The target is a helix-turn-helix domain-containing protein from Burkholderiaceae, and the sequence used here may cover just one domain of it. Its binding site spans several short helices and their adjoining loops, where a largely nonpolar patch is bordered by charged and polar side chains.

Target sequence: MPVVTAARALFAHNVRHHRTRLGVSQVALAHAAGLGRNVVPNIELRASNVRLDTVNRLAVALDIDPCILLAPPTERYSVGYSERALDEVVSLNLRTLRSRLGMSQEQTAVAAGLVRNYVYKIESRNVAAITLDTLDALASALQVECWQLLV

Starting design, a 90-residue minibinder: MSREERRHARNFQKIMRRAERFFDALERSGKVPNAEEKRRRVDAMLIRIRRRNPEASPEEIITRLGAAIIAAGIDLGGVDLDFSDIEFDD

Computed backbone of the complex, before any changes:
């Protein structure tokens, strides 16, 4: 069986938590986010390594900060709703956090189990989209929680 | 969830289901272009209103939705999105 990352587990839990408290069905949330009807069910089953664009679309549809969807359920962050380019946010946070640890782009990529130039590609904007599993790997390499990469 | 929170969620679910049925019918009718995109926008409006007004009555949510549809200029082809026959939980 494939290993489910902490990012997938947190995302699944938080999506279910926030939509059910509102009274929103999986299909209705997917529609509101401009996603296919099976996207939210697959997320809640932890079956999908979605891109951060999908995280952002769901956050916008739920009218919450996207970092909330990747935070432990007891965390309270309220920075106001806004549409954000999460790949860009991650790129900036990645640079800051790895620099604080004295890690090169290559050292960070290797520590995350990614191809050697992956962090270079992220920071130079040559990567198409970051997925949940990749976000989880980067957070682990930087010794932070996933939500901290989206702040 | 408290009893009150569950009631609000159930009533909102009724509103969302009515909107779903309305847009399914609108799309089948062929009366307006882009019925699916209009559904997306209305669903997004409903969720935002619900999220920002946790204590609002179903009637208040419906009133705010009507105002939002008008403000956004969403054309429903002269067909009213009507919630008046829904029995909400008190």
């Amino acid at each position: 069986m494939p290993v489910v990352t902490a990012a997938r587990a947190l995302f699944a839990h938080n999506v279910r938590h926030h939509r059910t408290r509102l009274g929103v069905s999986q299909v209705a949330l997917a529609h509101a986010a401009g996603l296919g009807r099976n996207v939210v069910p697959n997320i809640e089953l932890r079956a999908s390594n979605v891109r951060l664009d999908t995280v952002n679309r769901l956050a916008v549809a739920l009218d919450i900060d996207p970092c909330i969807l990747l935070a432990p359920p007891t965390e309270r962050y309220s920075v106001g709703y806004s549409e954000r380019a999460l790949d860009e946010v991650v790129s900036l946070n990645l640079r800051t956090l790895r620099s604080r640890l004295g890690m090169s782009q290559e050292q960070t990529a290797v520590a995350a189990g990614l191809v050697r130039n992956y962090v270079y590609k992220i920071e130079s904007r040559n990567v198409a989209a970051i997925t949940l599993d990749t976000l989880d790997a980067l957070a682990s390499a930087l010794q932070v929680e996933c939500w901290q990469l989206l702040v | 969830m408290s009893r009150e929170e569950r009631r609000h969620a159930r009533n909102f679910q009724k509103i969302m289901r009515r909107a779903e049925r309305f847009f399914d019918a609108l799309e089948r009718s062929g009366k307006v272009p882009n019925a699916e995109e209009k559904r997306r926008r209305v669903d997004a409006m409903l969720i935002r209103i619900r999220r920002r007004n946790p204590e609002a009555s179903p009637e208040e949510i419906i009133t705010r939705l009507g105002a939002a549809i008008i403000a956004a200029g969403i054309d429903l082809g002269g067909v009213d999105l009507d919630f008046s026959d829904i029995e909400f939980d008190d």

At the start, binder helix 1 meets target R21, G23 and V24, while helix 2 runs from target H31 and A32 to L22 and D63. All structures and outcomes here are computed, and none has been confirmed by experiment. Each candidate applies its substitutions to the incumbent, the best design so far, and is compared with it.

## Candidate 1: E5Y+F12L

Predicted affinity after E5Y+F12L stands far below that of the incumbent. In helix 1, binder E5 forms a salt bridge with target R21, and F12 rests on target G23 and V24. The variant cannot be placed reliably on the target. Tyrosine removes the charge and leucine the flat ring, so either substitution could be responsible.

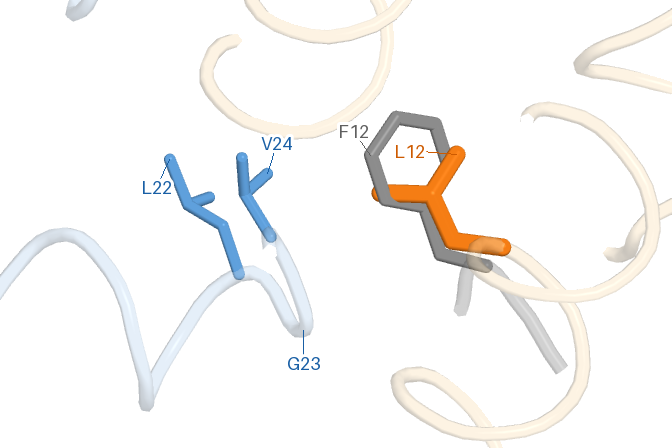
F12L beside target L22, G23 and V24, with the old side chain gray, the new one orange and target residues blue. These views use one predicted model apiece and draw its polar contacts as dashes; the text goes by what most predictions agree on, which may be fewer bonds.

## Candidate 2: R39M+R50H

The computed affinity of the R39M+R50H variant comes out about even with the incumbent's, and the pair is not kept. In helix 2, M39 still lies against target H31 but lacks arginine's hydrogen bond. H50 keeps the packing and backbone hydrogen bond at target L22 but loses the bond to R21. The lost bonds may matter little, or a new salt bridge from binder R48 to target D63 may compensate.

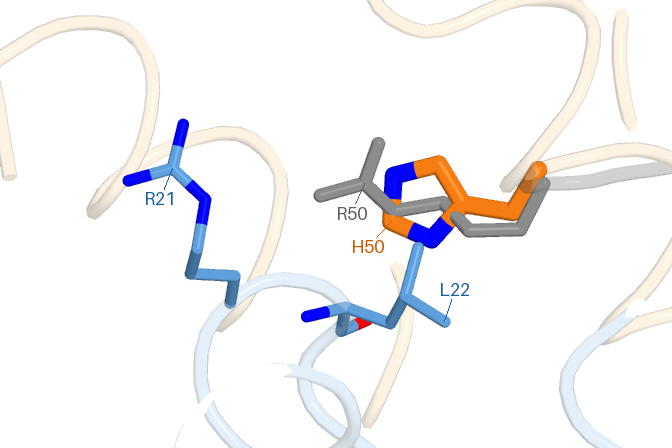
R50H next to target R21 and L22.

## Candidate 3: R39W+R52K

If R39W+R52K is made, the binder is expected to bind the target far worse. W39 stays against target H31 without the hydrogen bond, and K52 keeps the salt bridge to target D63 while losing arginine's packing there. These modest changes do not explain so large a drop.

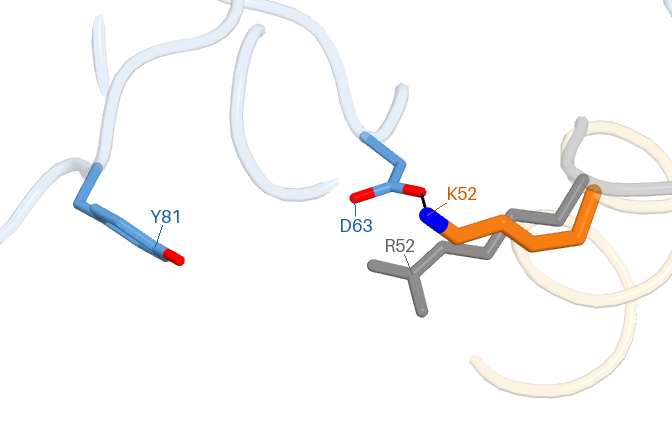
R52K with target D63 and Y81.

## Candidate 4: A44I+T63S

A44I+T63S gives a better predicted binder and becomes the incumbent. In helix 2, A44 only grazes target A32, whereas the larger isoleucine packs against it. Position 63, in helix 3, has no lasting target contact with either side chain. Added nonpolar contact is the likelier cause, though neither substitution is tested alone.

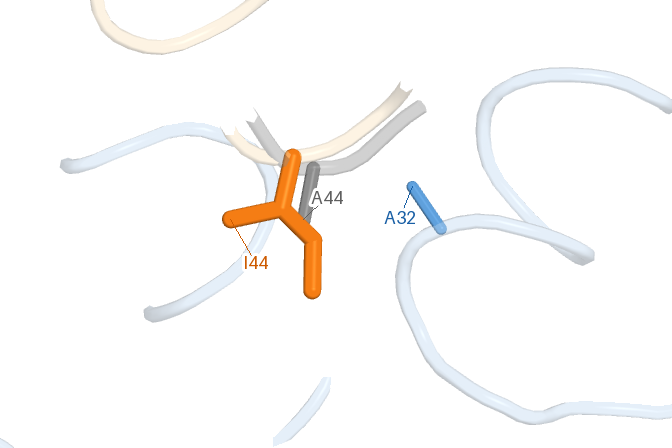
A44I opposite target A32.

## Candidate 5: E36L+R52I

With E36L+R52I in place, the target is predicted to be engaged worse than by the incumbent. L36 settles against target H31, which E36 hardly reaches, but I52 gives up the salt bridge to target D63. Binder R51 also loses its contacts with target H18, L62 and V79, gaining a hydrogen bond to the D63 backbone. The losses at this end of helix 2 probably outweigh the new packing.

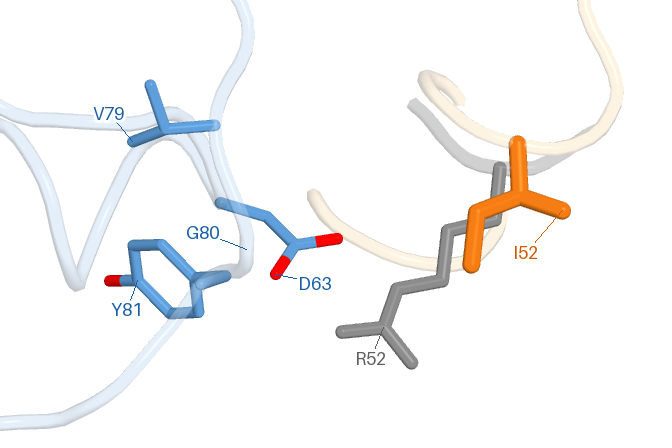
R52I near target D63, V79, G80 and Y81.

## Candidate 6: R51F

By the model's reckoning, the R51F variant is a far weaker binder than the incumbent. Binder R51 lies against target L22, D63 and V79 and hydrogen-bonds to H18 and the L62 backbone. With phenylalanine, no dependable binding arrangement emerges. The ring offers nonpolar surface, but this spot appears to need arginine's flexible reach and polar tip.

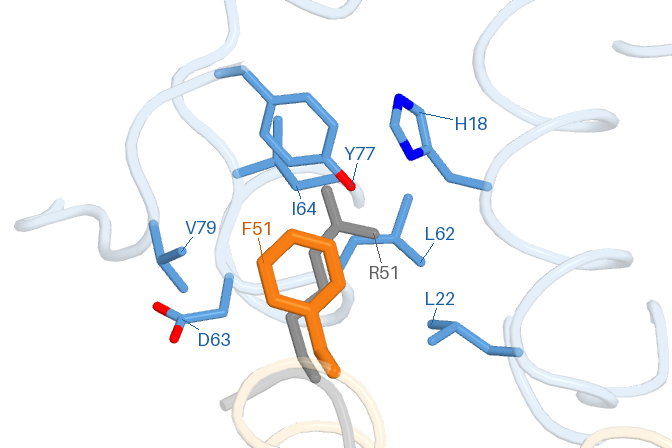
R51F among target residues including H18, L22, L62, D63 and V79.

## Candidate 7: A9V

Modelled affinity after A9V stands roughly level with that of the incumbent, which is retained. In helix 1, A9 skims target T20 through G23. Valine makes firmer contact with target R21, and binder Q13 now meets target G23, but extra packing at this edge seems to add little.

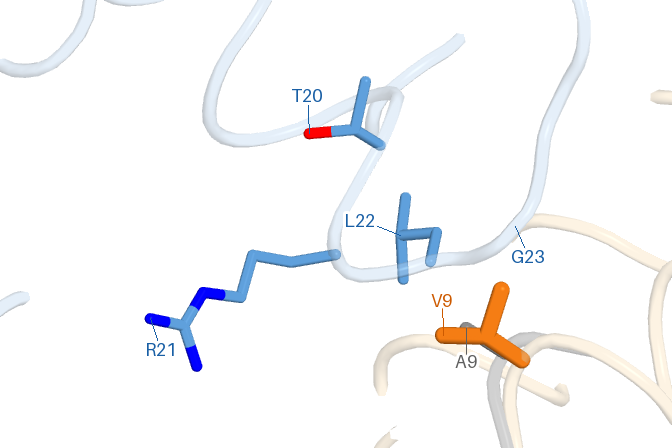
A9V alongside target T20, R21, L22 and G23.

## Candidate 8: I44R+P58G

The predicted affinity of the I44R+P58G variant, set against the incumbent, comes out ahead, and both substitutions are carried forward. R44 covers target A32 as isoleucine does, presumably with its aliphatic stem, while binder D43 stops packing there. Position 58 in helix 3 makes no steady contact before or after. The contacts do not account for the gain, which could come from either substitution.

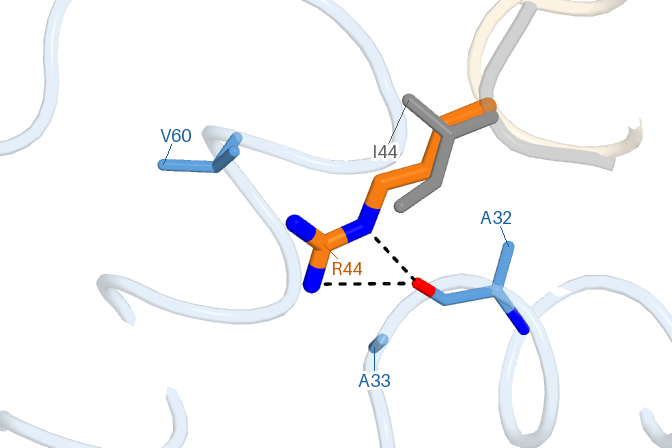
I44R with target A32, A33 and V60.

## Candidate 9: E5R+R51L

If E5R+R51L is made, binding is predicted to be far worse. E5R replaces the salt bridge to target R21 with a potentially repulsive pair of like charges. Leucine at 51 cannot supply arginine's hydrogen bonds to the target backbone at L62 and D63. The variant has no well-defined placement, and either change could explain that.

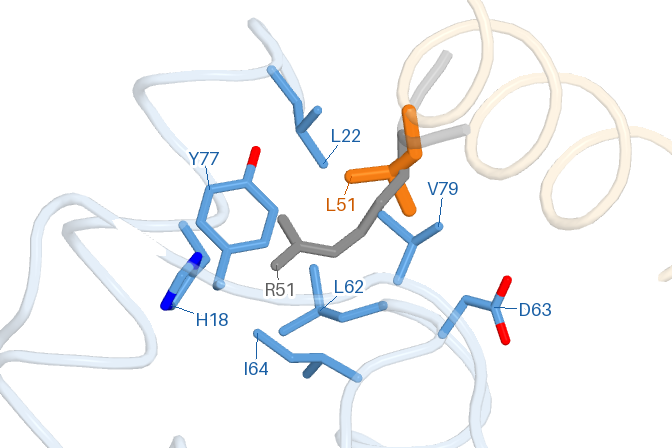
R51L amid target residues including L22, L62, D63, I64 and V79.

## Candidate 10: R40Y+R50V

R40Y+R50V yields a much worse binder in the prediction. Binder R40 contacts target H31, A32 and G34 and hydrogen-bonds to the H31 backbone, while R50 bonds to the backbone of target R21 and L22. The variant's position on the target is uncertain. Valine's side chain cannot donate a hydrogen bond and tyrosine may fit poorly, but their effects cannot be separated.

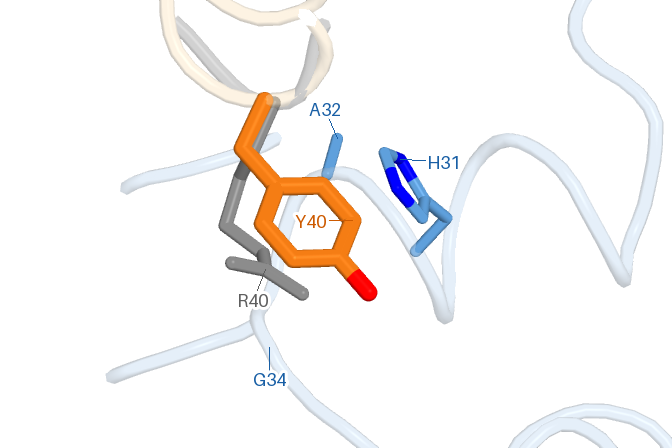
R40Y near target H31, A32 and G34, with the variant laid onto the earlier design's pose.

## Candidate 11: I47T+R51A

With I47T+R51A in place, modelled binding is far poorer than the incumbent's. I47 sits against target V24 and L62, whereas the smaller, polar threonine touches A32 instead. A51 keeps only target L22, losing the backbone hydrogen bonds and the packing with D63, I64 and V79. Both substitutions plausibly loosen the hold of helix 2.

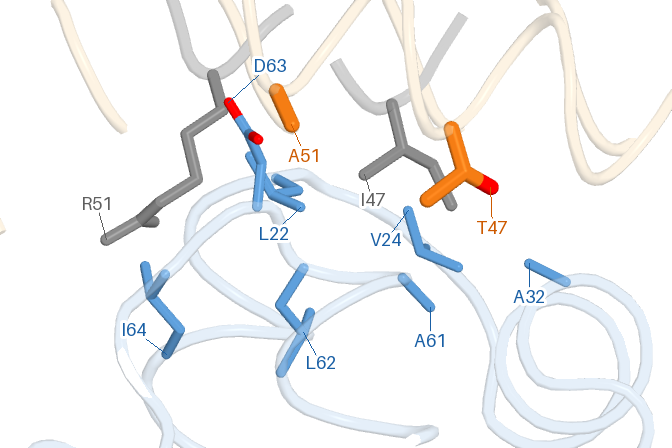
I47T+R51A with target residues including L22, V24, A32, L62 and D63.

## Candidate 12: R50L+R52S

The model rates the R50L+R52S variant a much weaker binder than the incumbent, and finds no convincing complex. Leucine cannot reproduce the hydrogen bonds from binder R50 to the backbone of target R21 and L22, and serine cannot form R52's salt bridge with target D63. Removing these polar links together probably explains the fall.

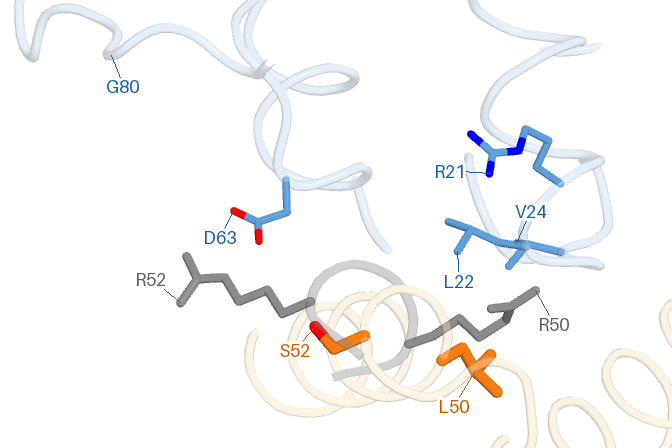
R50L+R52S beside target R21, L22, V24, D63 and G80.

## Candidate 13: I70A

Computed affinity after I70A stands about level with that of the incumbent, so I70 stays. Neither side chain at this helix 3 position is in steady contact with the target, which fits the outcome. Binder R48 picks up contact with target D63 to no evident benefit.

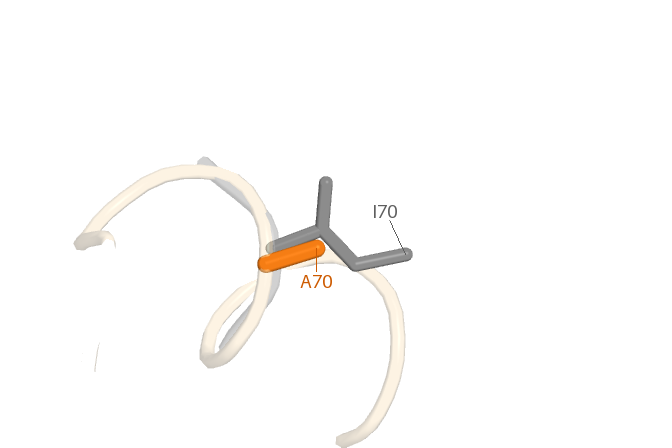
I70A, with no target residue close enough to be drawn.

## Candidate 14: D43Y

The predicted affinity of the D43Y variant comes out ahead, making it the new incumbent. In helix 2, D43 hydrogen-bonds to target H31. Tyrosine trades that bond for packing across target A28, H31 and A32, and binder Q13 gains contact with target G23. The small alanines probably leave a shallow surface that suits a broad ring better than a short, charged side chain.

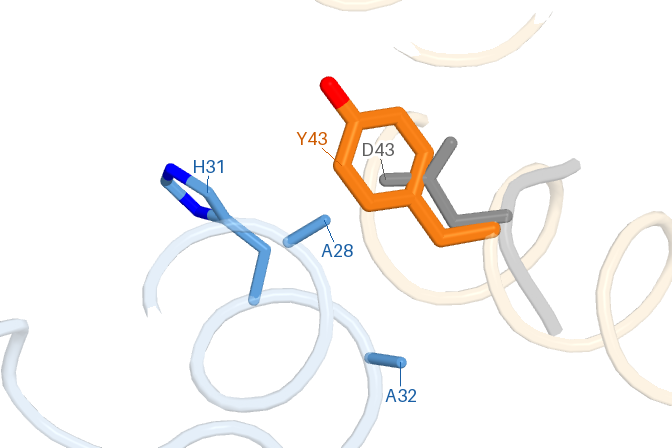
D43Y against target A28, H31 and A32.

## Candidate 15: F12L+R39Q

If F12L+R39Q is made, the binder is expected to hold the target far less well. L12 contacts target L22 in place of G23 and V24, and Q39 scarcely reaches target H31, where R39 packs. Binder M16 now meets target V24, but binder R50 loses its hydrogen bond to the target L22 backbone. Both candidates containing F12L fall steeply, which casts suspicion on it, although neither isolates it.

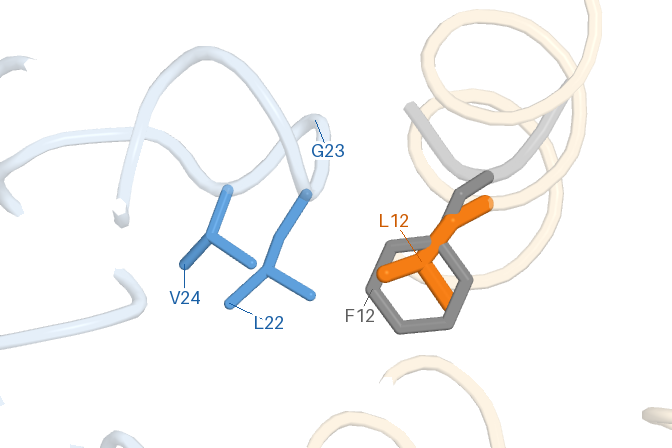
F12L with target L22, G23 and V24.

## Candidate 16: F12R

F12R produces a far worse predicted binder, with no trustworthy placement on the target. The F12 ring lies over target G23 and V24, where glycine's lack of a side chain allows a close approach. A flexible, charged arginine is probably a poor replacement for that flat, nonpolar face.

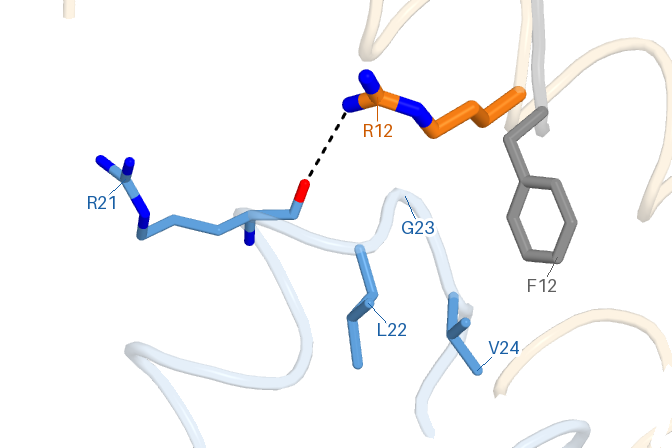
F12R next to target R21, L22, G23 and V24.

## Candidate 17: I47R

With I47R in place, the target is predicted to be engaged far worse than by the incumbent. Binder I47 nestles against the nonpolar target residues V24 and L62, and the variant gives no reliable complex. Arginine would likely force a long, charged side chain into a hydrophobic part of the interface.

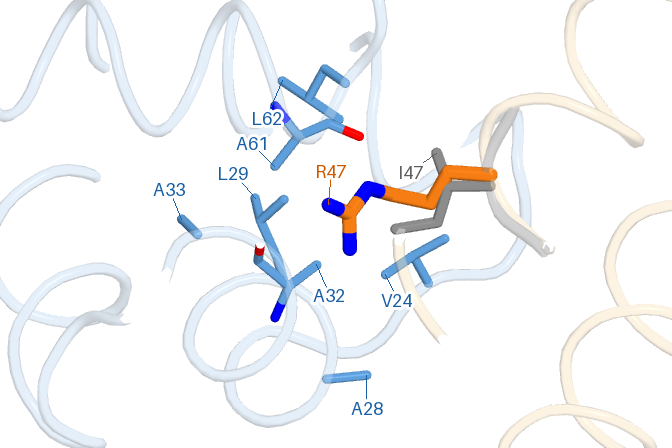
I47R laid onto the earlier design's pose, near target residues including V24, L29, A32 and L62.

## Candidate 18: R44Y+R51Y

By the model's reckoning, the R44Y+R51Y variant is a far weaker binder than the incumbent. Its placement is unresolved, so neither R44's packing on target A32 nor R51's hydrogen bonds to target H18 and L62 have a clear replacement. The resemblance to R51F suggests that a ring at 51 could be enough to cause the loss, leaving the effect of R44Y unknown.

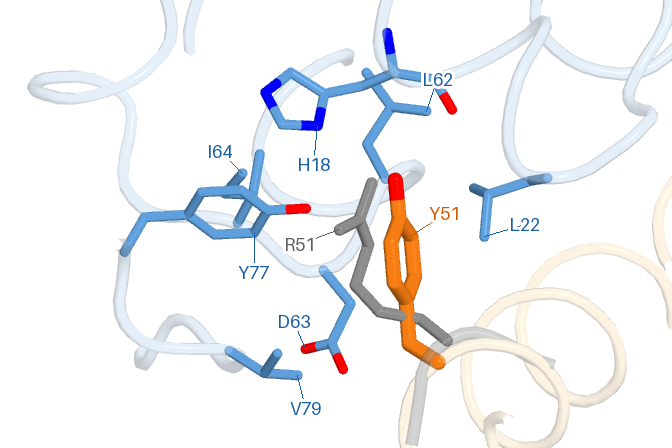
R51Y among target residues including H18, L22, L62, D63 and V79.

## The resulting design

The best design overall is candidate 14, which is predicted to bind far better than the start. It carries D43Y+A44R+P58G+T63S, with position 44 reaching arginine by way of isoleucine, and its interface is modelled with confidence.

Final sequence: MSREERRHARNFQKIMRRAERFFDALERSGKVPNAEEKRRRVYRMLIRIRRRNPEASGEEIISRLGAAIIAAGIDLGGVDLDFSDIEFDD

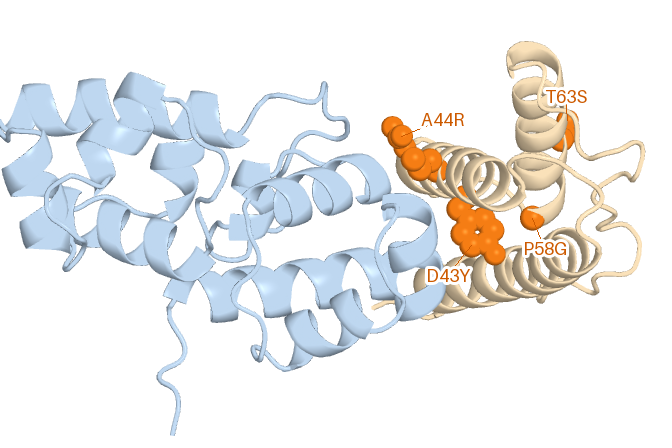
The whole final complex, with the target pale blue, the binder pale orange and side chains that differ from the start as orange spheres.

## What the target wants

The predictions favor an interface carried by binder helix 2 with support from helix 1. Its nonpolar contacts come from an aromatic ring at 12 over target G23 and V24, a branched hydrophobic side chain at 47 against target V24 and L62, and tyrosine at 43 across target A28, H31 and A32. A side chain at 44 long enough to cover target A32 also appears useful, though both gains there coincide with helix 3 substitutions.

Among polar contacts, the predictions most clearly favor arginine at 51, which combines packing with hydrogen bonds to target H18 and the L62 backbone. Evidence from paired substitutions also supports a hydrogen-bond donor at 50 for the target L22 backbone, arginine at 52 for target D63, and an acidic residue at 5 for target R21.

The changes to avoid, on these predictions, are arginine at 12 or 47 and aromatic or shorter nonpolar side chains at 51. Leucine at 12 and threonine at 47 are suspect as well. A9V and I70A make little difference, and the one gain traceable to a single substitution comes from covering the target's shallow alanine patch with a tyrosine ring.